# Mutating a minibinder against a bacterial cytidylyltransferase

The target was a bacterial protein of the acylneuraminate cytidylyltransferase family, possibly a single domain of it: MHLIGIIPARGGSKGIPKKNIIPCAGKPLLAYTAAAALAARGLSRVILSTDDRDIVRLGETLGLDIPYLRPPELADDDTPIVDVLQNIMDWMGEYNEPCDGVVLLQPTSPLRRAEHIDSAIALYESHIPTTVVSVTAVPHQFTPSSLMCQTDEGLRPWVKGEQVLRRQDKPTLWARNGPAVLITHPETIRSGTLYSDRVLGYEMDARSSLDVDSLEDLARVEWELTINNTLQDE

The starting design was a helical minibinder of 78 residues: MSFIELLREAAEEGMTKRRYQEVKARFFREAFEDDEALQRFGDVSRSYWAYRGNGGDPESAARLRRALRRLIEALEAQ

Here is the predicted structure of the unmutated complex.
Amino acid sequence: MHLIGIIPARGGSKGIPKKNIIPCAGKPLLAYTAAAALAARGLSRVILSTDDRDIVRLGETLGLDIPYLRPPELADDDTPIVDVLQNIMDWMGEYNEPCDGVVLLQPTSPLRRAEHIDSAIALYESHIPTTVVSVTAVPHQFTPSSLMCQTDEGLRPWVKGEQVLRRQDKPTLWARNGPAVLITHPETIRSGTLYSDRVLGYEMDARSSLDVDSLEDLARVEWELTINNTLQDE
Amino acid sequence: MSFIELLREAAEEGMTKRRYQEVKARFFREAFEDDEALQRFGDVSRSYWAYRGNGGDPESAARLRRALRRLIEALEAQ
Repeated sequence: MHLIGIIPARGGSKGIPKKNIIPCAGKPLLAYTAAAALAARGLSRVILSTDDRDIVRLGETLGLDIPYLRPPELADDDTPIVDVLQNIMDWMGEYNEPCDGVVLLQPTSPLRRAEHIDSAIALYESHIPTTVVSVTAVPHQFTPSSLMCQTDEGLRPWVKGEQVLRRQDKPTLWARNGPAVLITHPETIRSGTLYSDRVLGYEMDARSSLDVDSLEDLARVEWELTINNTLQDE
Repeated sequence: MSFIELLREAAEEGMTKRRYQEVKARFFREAFEDDEALQRFGDVSRSYWAYRGNGGDPESAARLRRALRRLIEALEAQ
């Protein structure tokens, strides 16, 4: 089965300038995802998609494959990731490279490891064609019934008119954790979406689910990375 | 050995994974700033991965050799 890892890393960023190359515990943020992807056993190859020549140079030193520069029109803040994936798949498909699944690996999940990737792949391979997405548990204080929407007249419930459900009647709720890993079929991407009719969750713990969007997030991830936890140290 | 000599060896002797990684590293170190060379290397890259993904069939192998020769021509034209 041919599963293609794709690491999207545009040069522009909201919040953190040059987020994908900013130092994080002594390495560029991108380096953690590159290492996890290259150590995973279930990937046929790992592609870096970027519009930025500095990120190309970094990706090459990290051992990633950079087959072409992402078109600038696909590197805007508002560009849906499915459009980026479609562009890569069209580019590969011109030469008939086989692809049974695309594995999306965002650099903003630096604590996702190779074993998370391979476990998600095993789930995908057992249920193809489906979408597998990594998820984490939703804390009770952030459930939909707890959310309030800011209006000009004050706070209002986000979920209007909903009756309070008994705890035993509430569905189990998951949040996509970035996602740190998403696996979907090429046909799903060609249809304009990442999500097939059936979507399977791959659960990750809260620590491995940390997602970098702000400098505060980056500082949290740096703390977790500097606290070494290896089998040999223990 | 020069980058062009490395590419000629790849075209004549075949492209292993190790050789592809060496070609890639040399391209990004020596020729990346040239837009024509970048386009030709893109064709080498996708020809290589299609060649590997399709079990090294003769049609994919021929396409890869052609892409390598076109990259050589672009580099020689500089």

All structures and binding effects described here came from computation alone, with nothing measured.

At one end of the site, a target helix presented Arg53, Val56, Arg57 and Glu60 to the binder's second helix and the residues just after it. A target loop, Gly63 to Leu69, formed the middle. The binder's third helix ran past this loop to target Trp91, Tyr95 and their neighbours.

Each trial made two mutations in the working design, meaning the best binder so far, which at first was the starting design.

## 1. Positions 24 and 33

Relative to the working design, mutating lysine 24 to arginine and glutamate 33 to aspartate gave a far poorer predicted binder. Binder Lys24, in helix 2, had hydrogen-bonded to the backbone of target Leu64, while Glu33, in the following loop, formed a salt bridge with target Arg57.

Both mutations preserved charge but altered shape and reach. The variant could not be placed reliably on the target, so the cause remained open, and neither mutation was kept.

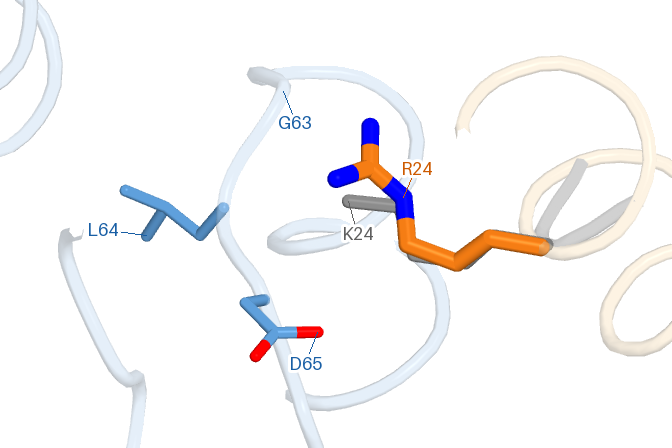
Lysine 24 to arginine, overlaid on the earlier pose near target Gly63, Leu64 and Asp65, with the old side chain gray, the new one orange and target residues blue. Here and below, any dashes link polar atoms that lie close in one sampled model; the text goes by what most predictions agree on, which may be fewer bonds.

## 2. Positions 33 and 46

This trial changed glutamate 33 to glutamine and arginine 46 to glutamate. The predicted verdict was a large loss. Binder Arg46, in helix 3, had lain against target Trp91 and Tyr95, bonded to the Trp91 backbone and paired with Glu94.

No dependable complex emerged. Glutamine could not retain the salt bridge to target Arg57, and Glu46 may have repelled target Glu94, so either could have contributed.

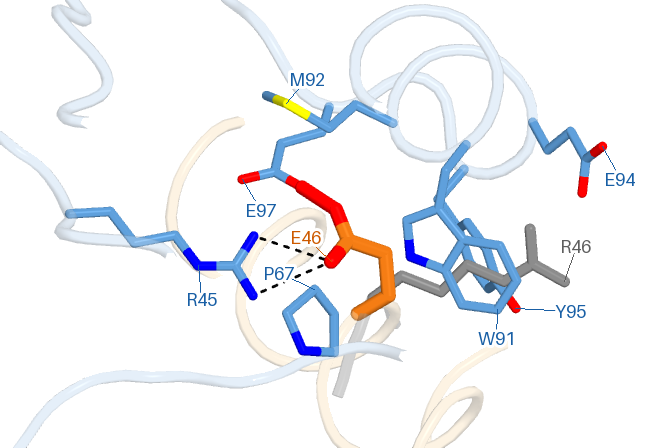
Arginine 46 to glutamate, with target Trp91, Glu94 and Tyr95.

## 3. Positions 35 and 53

The variant with aspartate 35 to tryptophan and glycine 53 to phenylalanine showed much poorer predicted binding. In binder helix 3, Asp35 had formed a salt bridge with target Arg53, and Gly53 had only grazed target His2 and Pro98. Lost charge pairing or crowding by the new rings might explain the result, but the variant's position was too uncertain to tell.

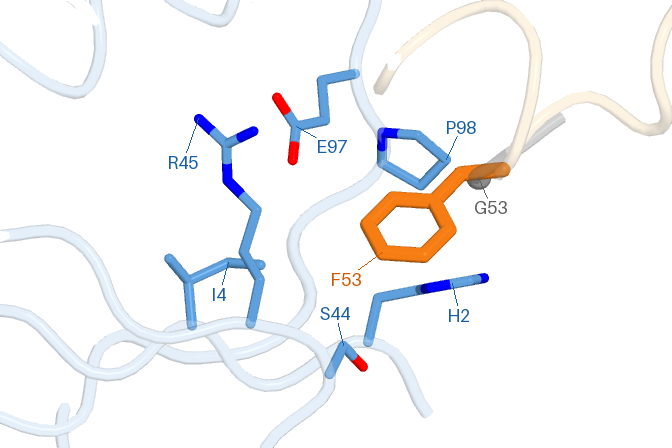
Glycine 53 to phenylalanine, near target His2, Glu97 and Pro98.

## 4. Positions 25 and 43

Mutating alanine 25 to histidine and aspartate 43 to lysine made the binder much worse than the working design in the prediction. Binder Ala25 in helix 2 had just brushed target Glu60, as Asp43 in helix 3 had target Tyr95. Such slight contacts did not explain the loss, and the variant had no trustworthy pose to inspect.

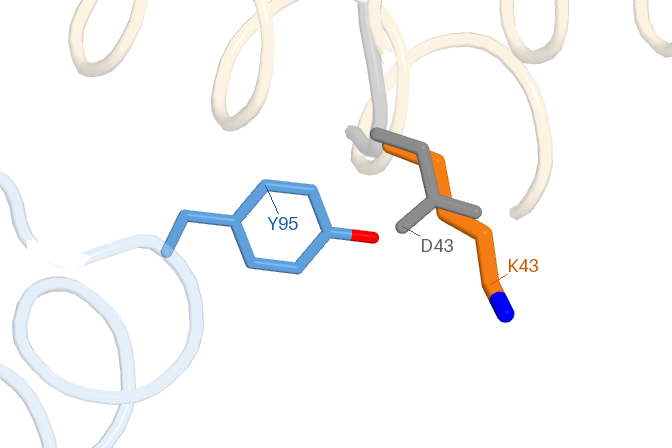
Aspartate 43 to lysine, beside target Tyr95.

## 5. Positions 20 and 42

For tyrosine 20 to phenylalanine with glycine 42 to arginine, the computed verdict was a heavy loss. Binder Tyr20, in helix 2, had hydrogen-bonded to target Asp65, and Gly42, in helix 3, had made glancing contact with target Pro67 and Trp91.

The new contacts could not be established. Phenylalanine lacked the bonding hydroxyl, and arginine may have been ill suited to its largely nonpolar neighbours.

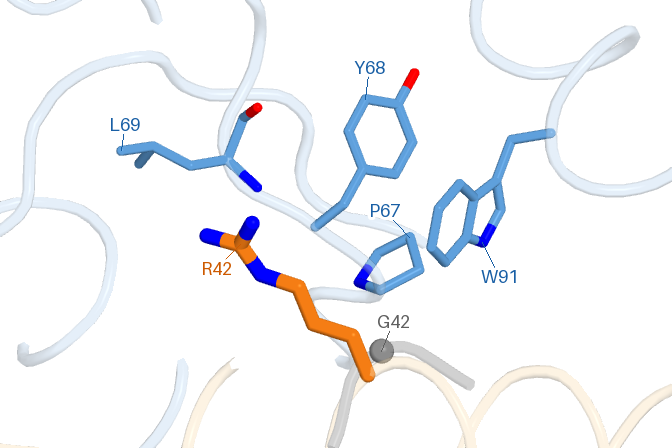
Glycine 42 to arginine, with target Pro67, Tyr68, Leu69 and Trp91.

## 6. Positions 49 and 50

The variant carrying tryptophan 49 to isoleucine and alanine 50 to tyrosine showed far weaker modelled binding. In binder helix 3, Trp49 had rested against target Arg45, Asp65 and Glu97 and hydrogen-bonded to Asp65. Binder Ala50 had fitted against target Tyr95 and Glu97.

No clear binding arrangement resulted. Isoleucine offered neither the broad ring nor the NH donor of tryptophan, and tyrosine may have been too large for alanine's space.

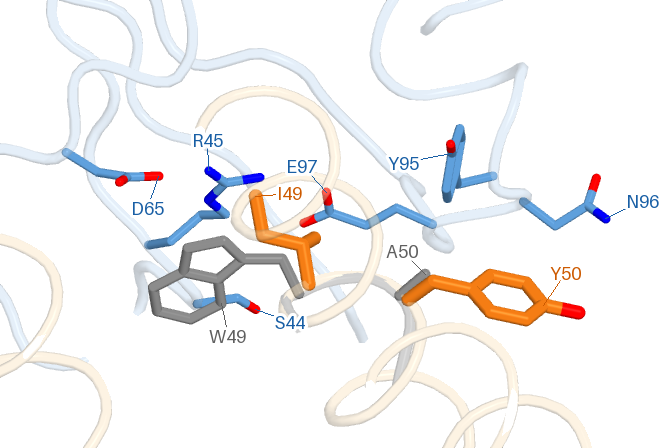
Tryptophan 49 to isoleucine and alanine 50 to tyrosine, overlaid on the earlier pose with target Arg45, Asp65, Tyr95 and Glu97.

## 7. Positions 38 and 41

Compared with the working design, leucine 38 to proline and phenylalanine 41 to isoleucine produced a much poorer predicted binder. Binder Leu38 had packed against target Leu69, while Phe41 scarcely reached target Ile66. The variant's placement was unreliable. Proline, which lacks a backbone NH, may have distorted helix 3, though losing the Phe41 ring could also have disturbed the binder's fold.

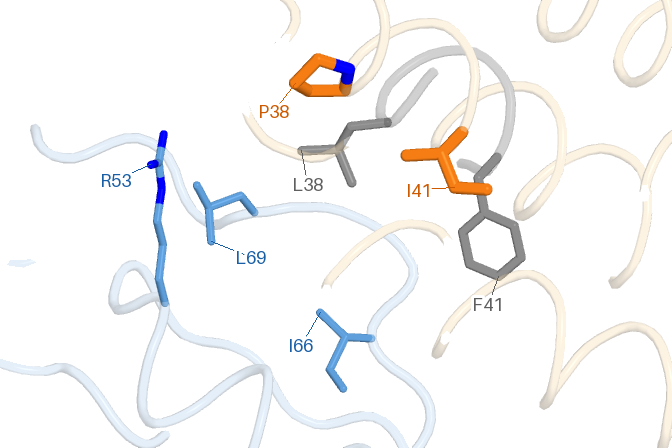
Leucine 38 to proline and phenylalanine 41 to isoleucine, with target Arg53, Ile66 and Leu69.

## 8. Positions 42 and 60

This trial changed glycine 42 to phenylalanine and serine 60 to alanine. The predicted verdict was a gain. Where binder Gly42 had hardly met the target, Phe42 packed against target Pro67, Tyr68 and Leu69. Position 60, in helix 4, made no lasting target contact before or after. Burial of nonpolar loop surface by the ring was therefore the likelier explanation, although neither mutation was tested alone.

Other contacts shifted. Binder Asp43 gained a hydrogen bond to target Tyr95, and binder Leu38 lost its packing with target Leu69. Binder Arg46 moved its hydrogen bond from the backbone of target Trp91 to that of Pro67 and gave up its salt bridge with Glu94. Both mutations entered the working design.

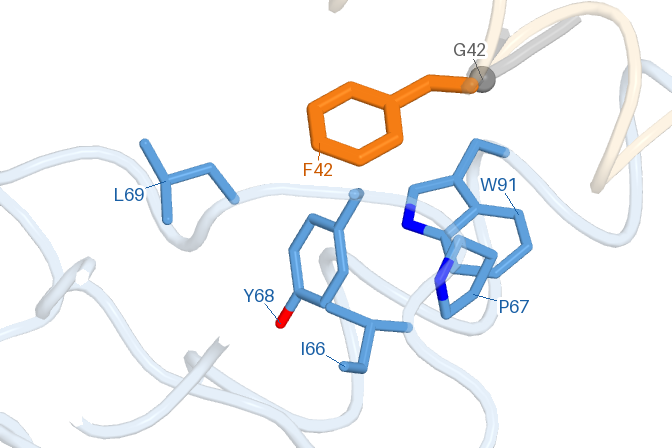
Glycine 42 to phenylalanine, with target Pro67, Tyr68 and Leu69.

## 9. Positions 32 and 49

The variant with phenylalanine 32 to glutamate and tryptophan 49 to arginine showed much poorer computed binding. Binder loop residue Phe32 had covered target Arg53, Val56 and Arg57, while Trp49 lay against target Arg45 and bonded to Asp65.

Each new charge had an opposite charge nearby, yet no convincing complex formed. This suggested that potential salt bridges could not replace aromatic packing at one or both positions.

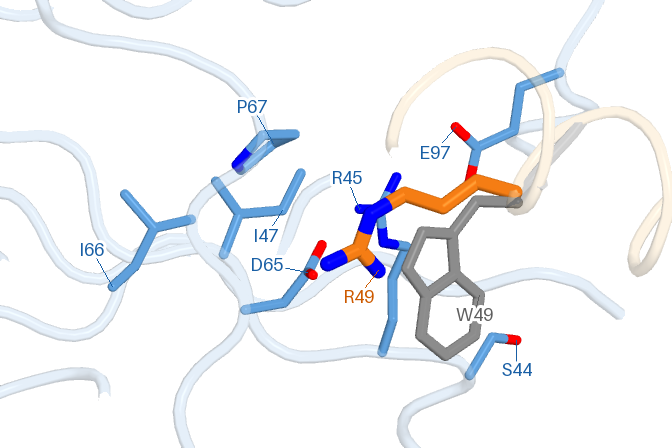
Tryptophan 49 to arginine, overlaid on the earlier pose near target Arg45, Asp65 and Glu97.

## 10. Positions 33 and 53

Relative to the working design, glutamate 33 to aspartate and glycine 53 to alanine gave a better predicted binder. Binder Asp33 retained the salt bridge to target Arg57, and Ala53 packed against target Pro98, which glycine had only skimmed.

The added methyl may have filled a small gap and steadied helix 3, but the shorter acid could also have helped. Both mutations were carried forward. The tolerance of Asp33 here cast suspicion on Arg24 in trial 1, although the surrounding sequence differed.

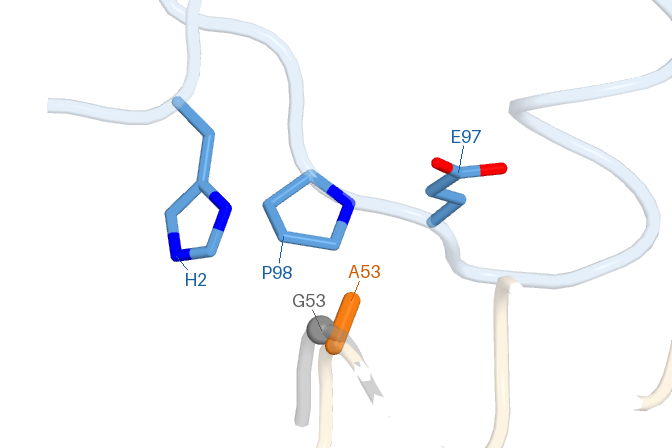
Glycine 53 to alanine, beside target His2, Glu97 and Pro98.

## 11. Positions 42 and 46

For phenylalanine 42 to tyrosine with arginine 46 to proline, the modelled verdict was a large loss. Binder Phe42 had covered target Pro67 to Leu69, and Arg46 had bonded to the target Pro67 backbone while contacting Pro67, Trp91 and Tyr95.

The variant's pose was unresolved. Proline could not donate that bond and probably strained helix 3, so the trial said little about the tyrosine hydroxyl itself.

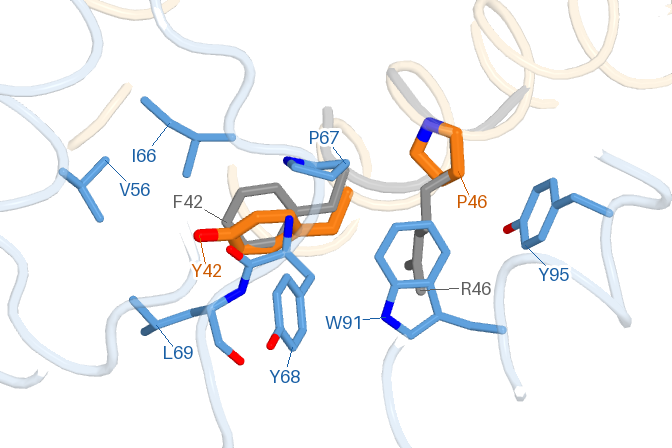
Phenylalanine 42 to tyrosine and arginine 46 to proline, overlaid on the earlier pose with target Pro67, Leu69, Trp91 and Tyr95.

## 12. Positions 24 and 43

The variant combining lysine 24 to glycine and aspartate 43 to leucine showed far poorer predicted binding. Binder Lys24 had stretched along target Glu60 to bond with the Leu64 backbone, whereas Asp43 by now touched target Tyr95 only lightly. Glycine removed that reach and may have loosened helix 2. With no reliable complex, a cost from leucine could not be excluded.

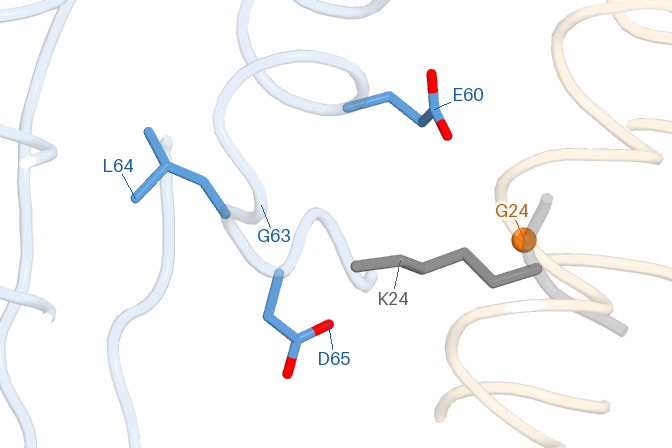
Lysine 24 to glycine, near target Glu60 and Leu64.

## 13. Positions 35 and 45

Mutating aspartate 35 to tyrosine and serine 45 to alanine made the binder far worse than the working design in the computation. Binder Asp35 had paired with target Arg53, but Tyr35 found no stable contact. Further along helix 3, Ala45 kept serine's packing against target Pro67 but lost its hydrogen bond to Asp65. Each mutation thus removed a polar interaction without replacing it, and either could have driven the loss.

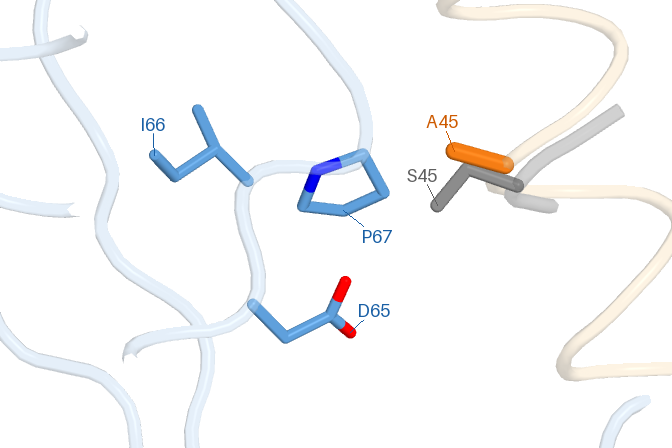
Serine 45 to alanine, with target Asp65, Ile66 and Pro67.

## 14. Positions 47 and 49

This trial changed serine 47 to valine and tryptophan 49 to glutamine. The predicted verdict was a severe loss. Binder Ser47, in helix 3, had sat against target Tyr95, and Trp49 against target Arg45 and Asp65.

The variant could not be positioned with confidence. Glutamine could in principle donate a hydrogen bond to target Asp65, but offered less packing surface. Every replacement of Trp49 had fared badly, suggesting that its ring mattered, though each came with another mutation, here a branched valine less suited to helices.

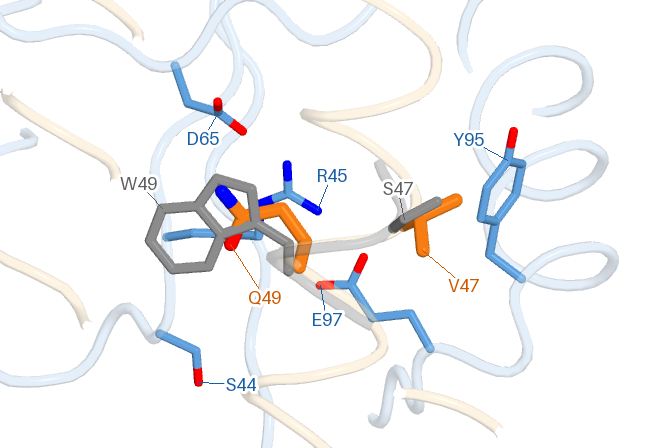
Tryptophan 49 to glutamine and serine 47 to valine, overlaid on the earlier pose with target Arg45, Asp65 and Tyr95.

## 15. Positions 24 and 63

The variant with lysine 24 to tyrosine and arginine 63 to serine showed much weaker computed binding. Both original residues had bonded to the target backbone, Lys24 at Leu64 and Arg63 at Glu94. From helix 4, binder Arg63 had also leaned on target Tyr95. No credible pose was found. Serine was probably too short to span the gap, and tyrosine lacked lysine's charge and flexibility.

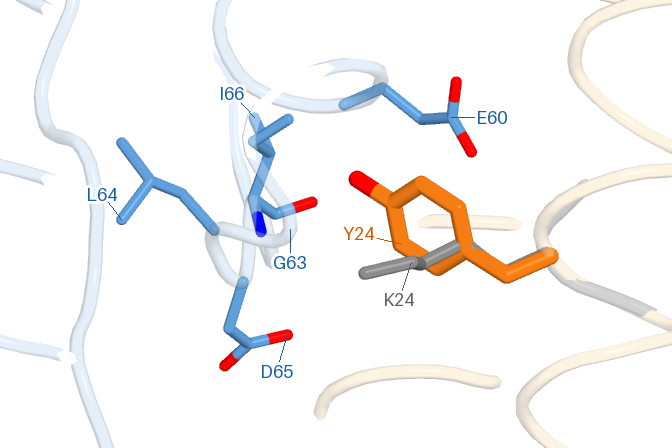
Lysine 24 to tyrosine, overlaid on the earlier pose near target Glu60, Leu64 and Asp65.

## 16. Positions 32 and 54

Against the working design, phenylalanine 32 to glutamine and asparagine 54 to phenylalanine yielded a far poorer predicted binder. Binder Phe32 had rested on target Val56 and the flanking arginines, and Asn54, in helix 3, had hydrogen-bonded to the target Asn96 backbone.

The new interface remained uncertain. As in trial 9, a polar residue at position 32 may have sacrificed useful packing, but the Phe54 side chain also could not supply asparagine's bond.

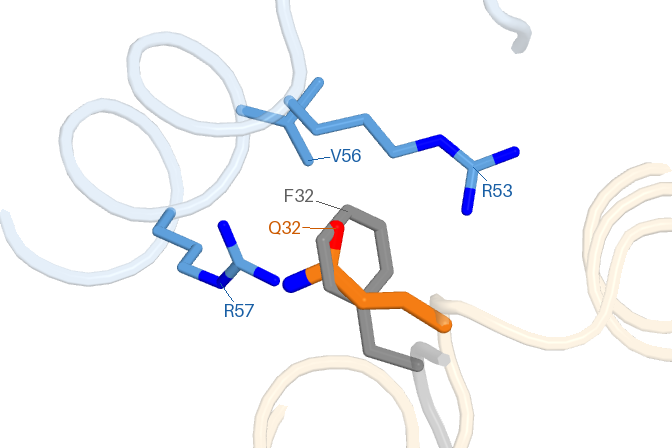
Phenylalanine 32 to glutamine, with target Arg53, Val56 and Arg57.

## 17. Positions 25 and 28

For alanine 25 to phenylalanine with phenylalanine 28 to histidine, the computed verdict was a large loss. In binder helix 2, Phe28 had packed against target Val56 and Glu60, while Ala25 lay at the edge of Glu60. The variant had no well-defined placement. The more polar histidine may have covered the valine poorly, or position 25 may have lacked room for a ring, which would also fit trial 4.

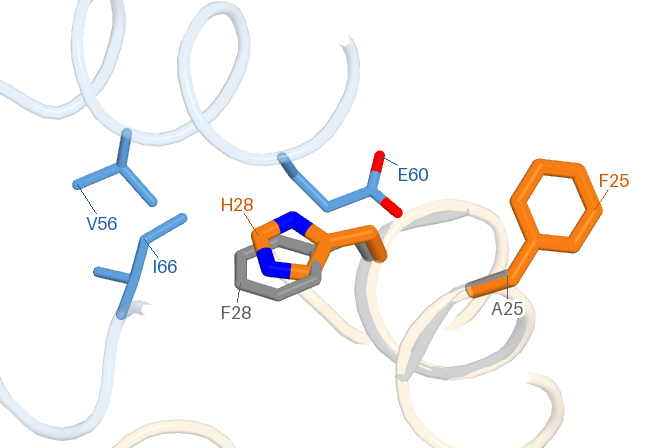
Phenylalanine 28 to histidine and alanine 25 to phenylalanine, overlaid on the earlier pose with target Val56, Glu60 and Ile66.

## The final design and what the predictions favored

The best design came from trial 10 and carried glutamate 33 to aspartate, glycine 42 to phenylalanine, glycine 53 to alanine and serine 60 to alanine. It had a confidently modelled interface and was predicted to bind far better than the starting design.

Its sequence was: MSFIELLREAAEEGMTKRRYQEVKARFFREAFDDDEALQRFFDVSRSYWAYRANGGDPEAAARLRRALRRLIEALEAQ

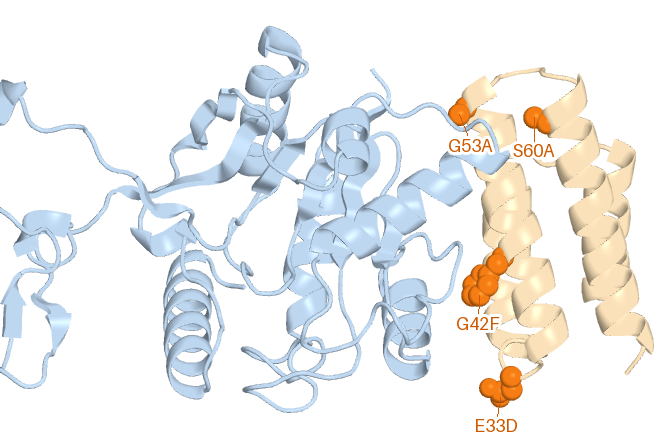
The whole final complex, with the target pale blue, the binder pale orange and the side chains that differ from the start as orange spheres.

The predictions favored aromatic side chains across the interface: binder Phe28 and Phe32 around target Val56, Phe42 on target Pro67 to Leu69, and Trp49 against target Arg45 and Asp65. Near target Tyr95 to Pro98, they favored small binder residues, namely Ser47, Ala50 and Ala53.

The preferred polar contacts were acids at binder positions 33 and 35, facing target Arg57 and Arg53, and a hydroxyl at position 45 for target Asp65. Binder Lys24, Arg46, Asn54 and Arg63 supplied hydrogen bonds to the target backbone.

The predictions disfavored variants that put proline in helix 3, traded interface rings for polar side chains, removed those polar contacts, or added bulk at positions 25, 50 or, beyond alanine, 53. Because mutations always came in pairs, each preference remained an inference. The favored pattern was to preserve the main packing and bonding side chains while replacing interface glycines with nonpolar residues sized to the available space.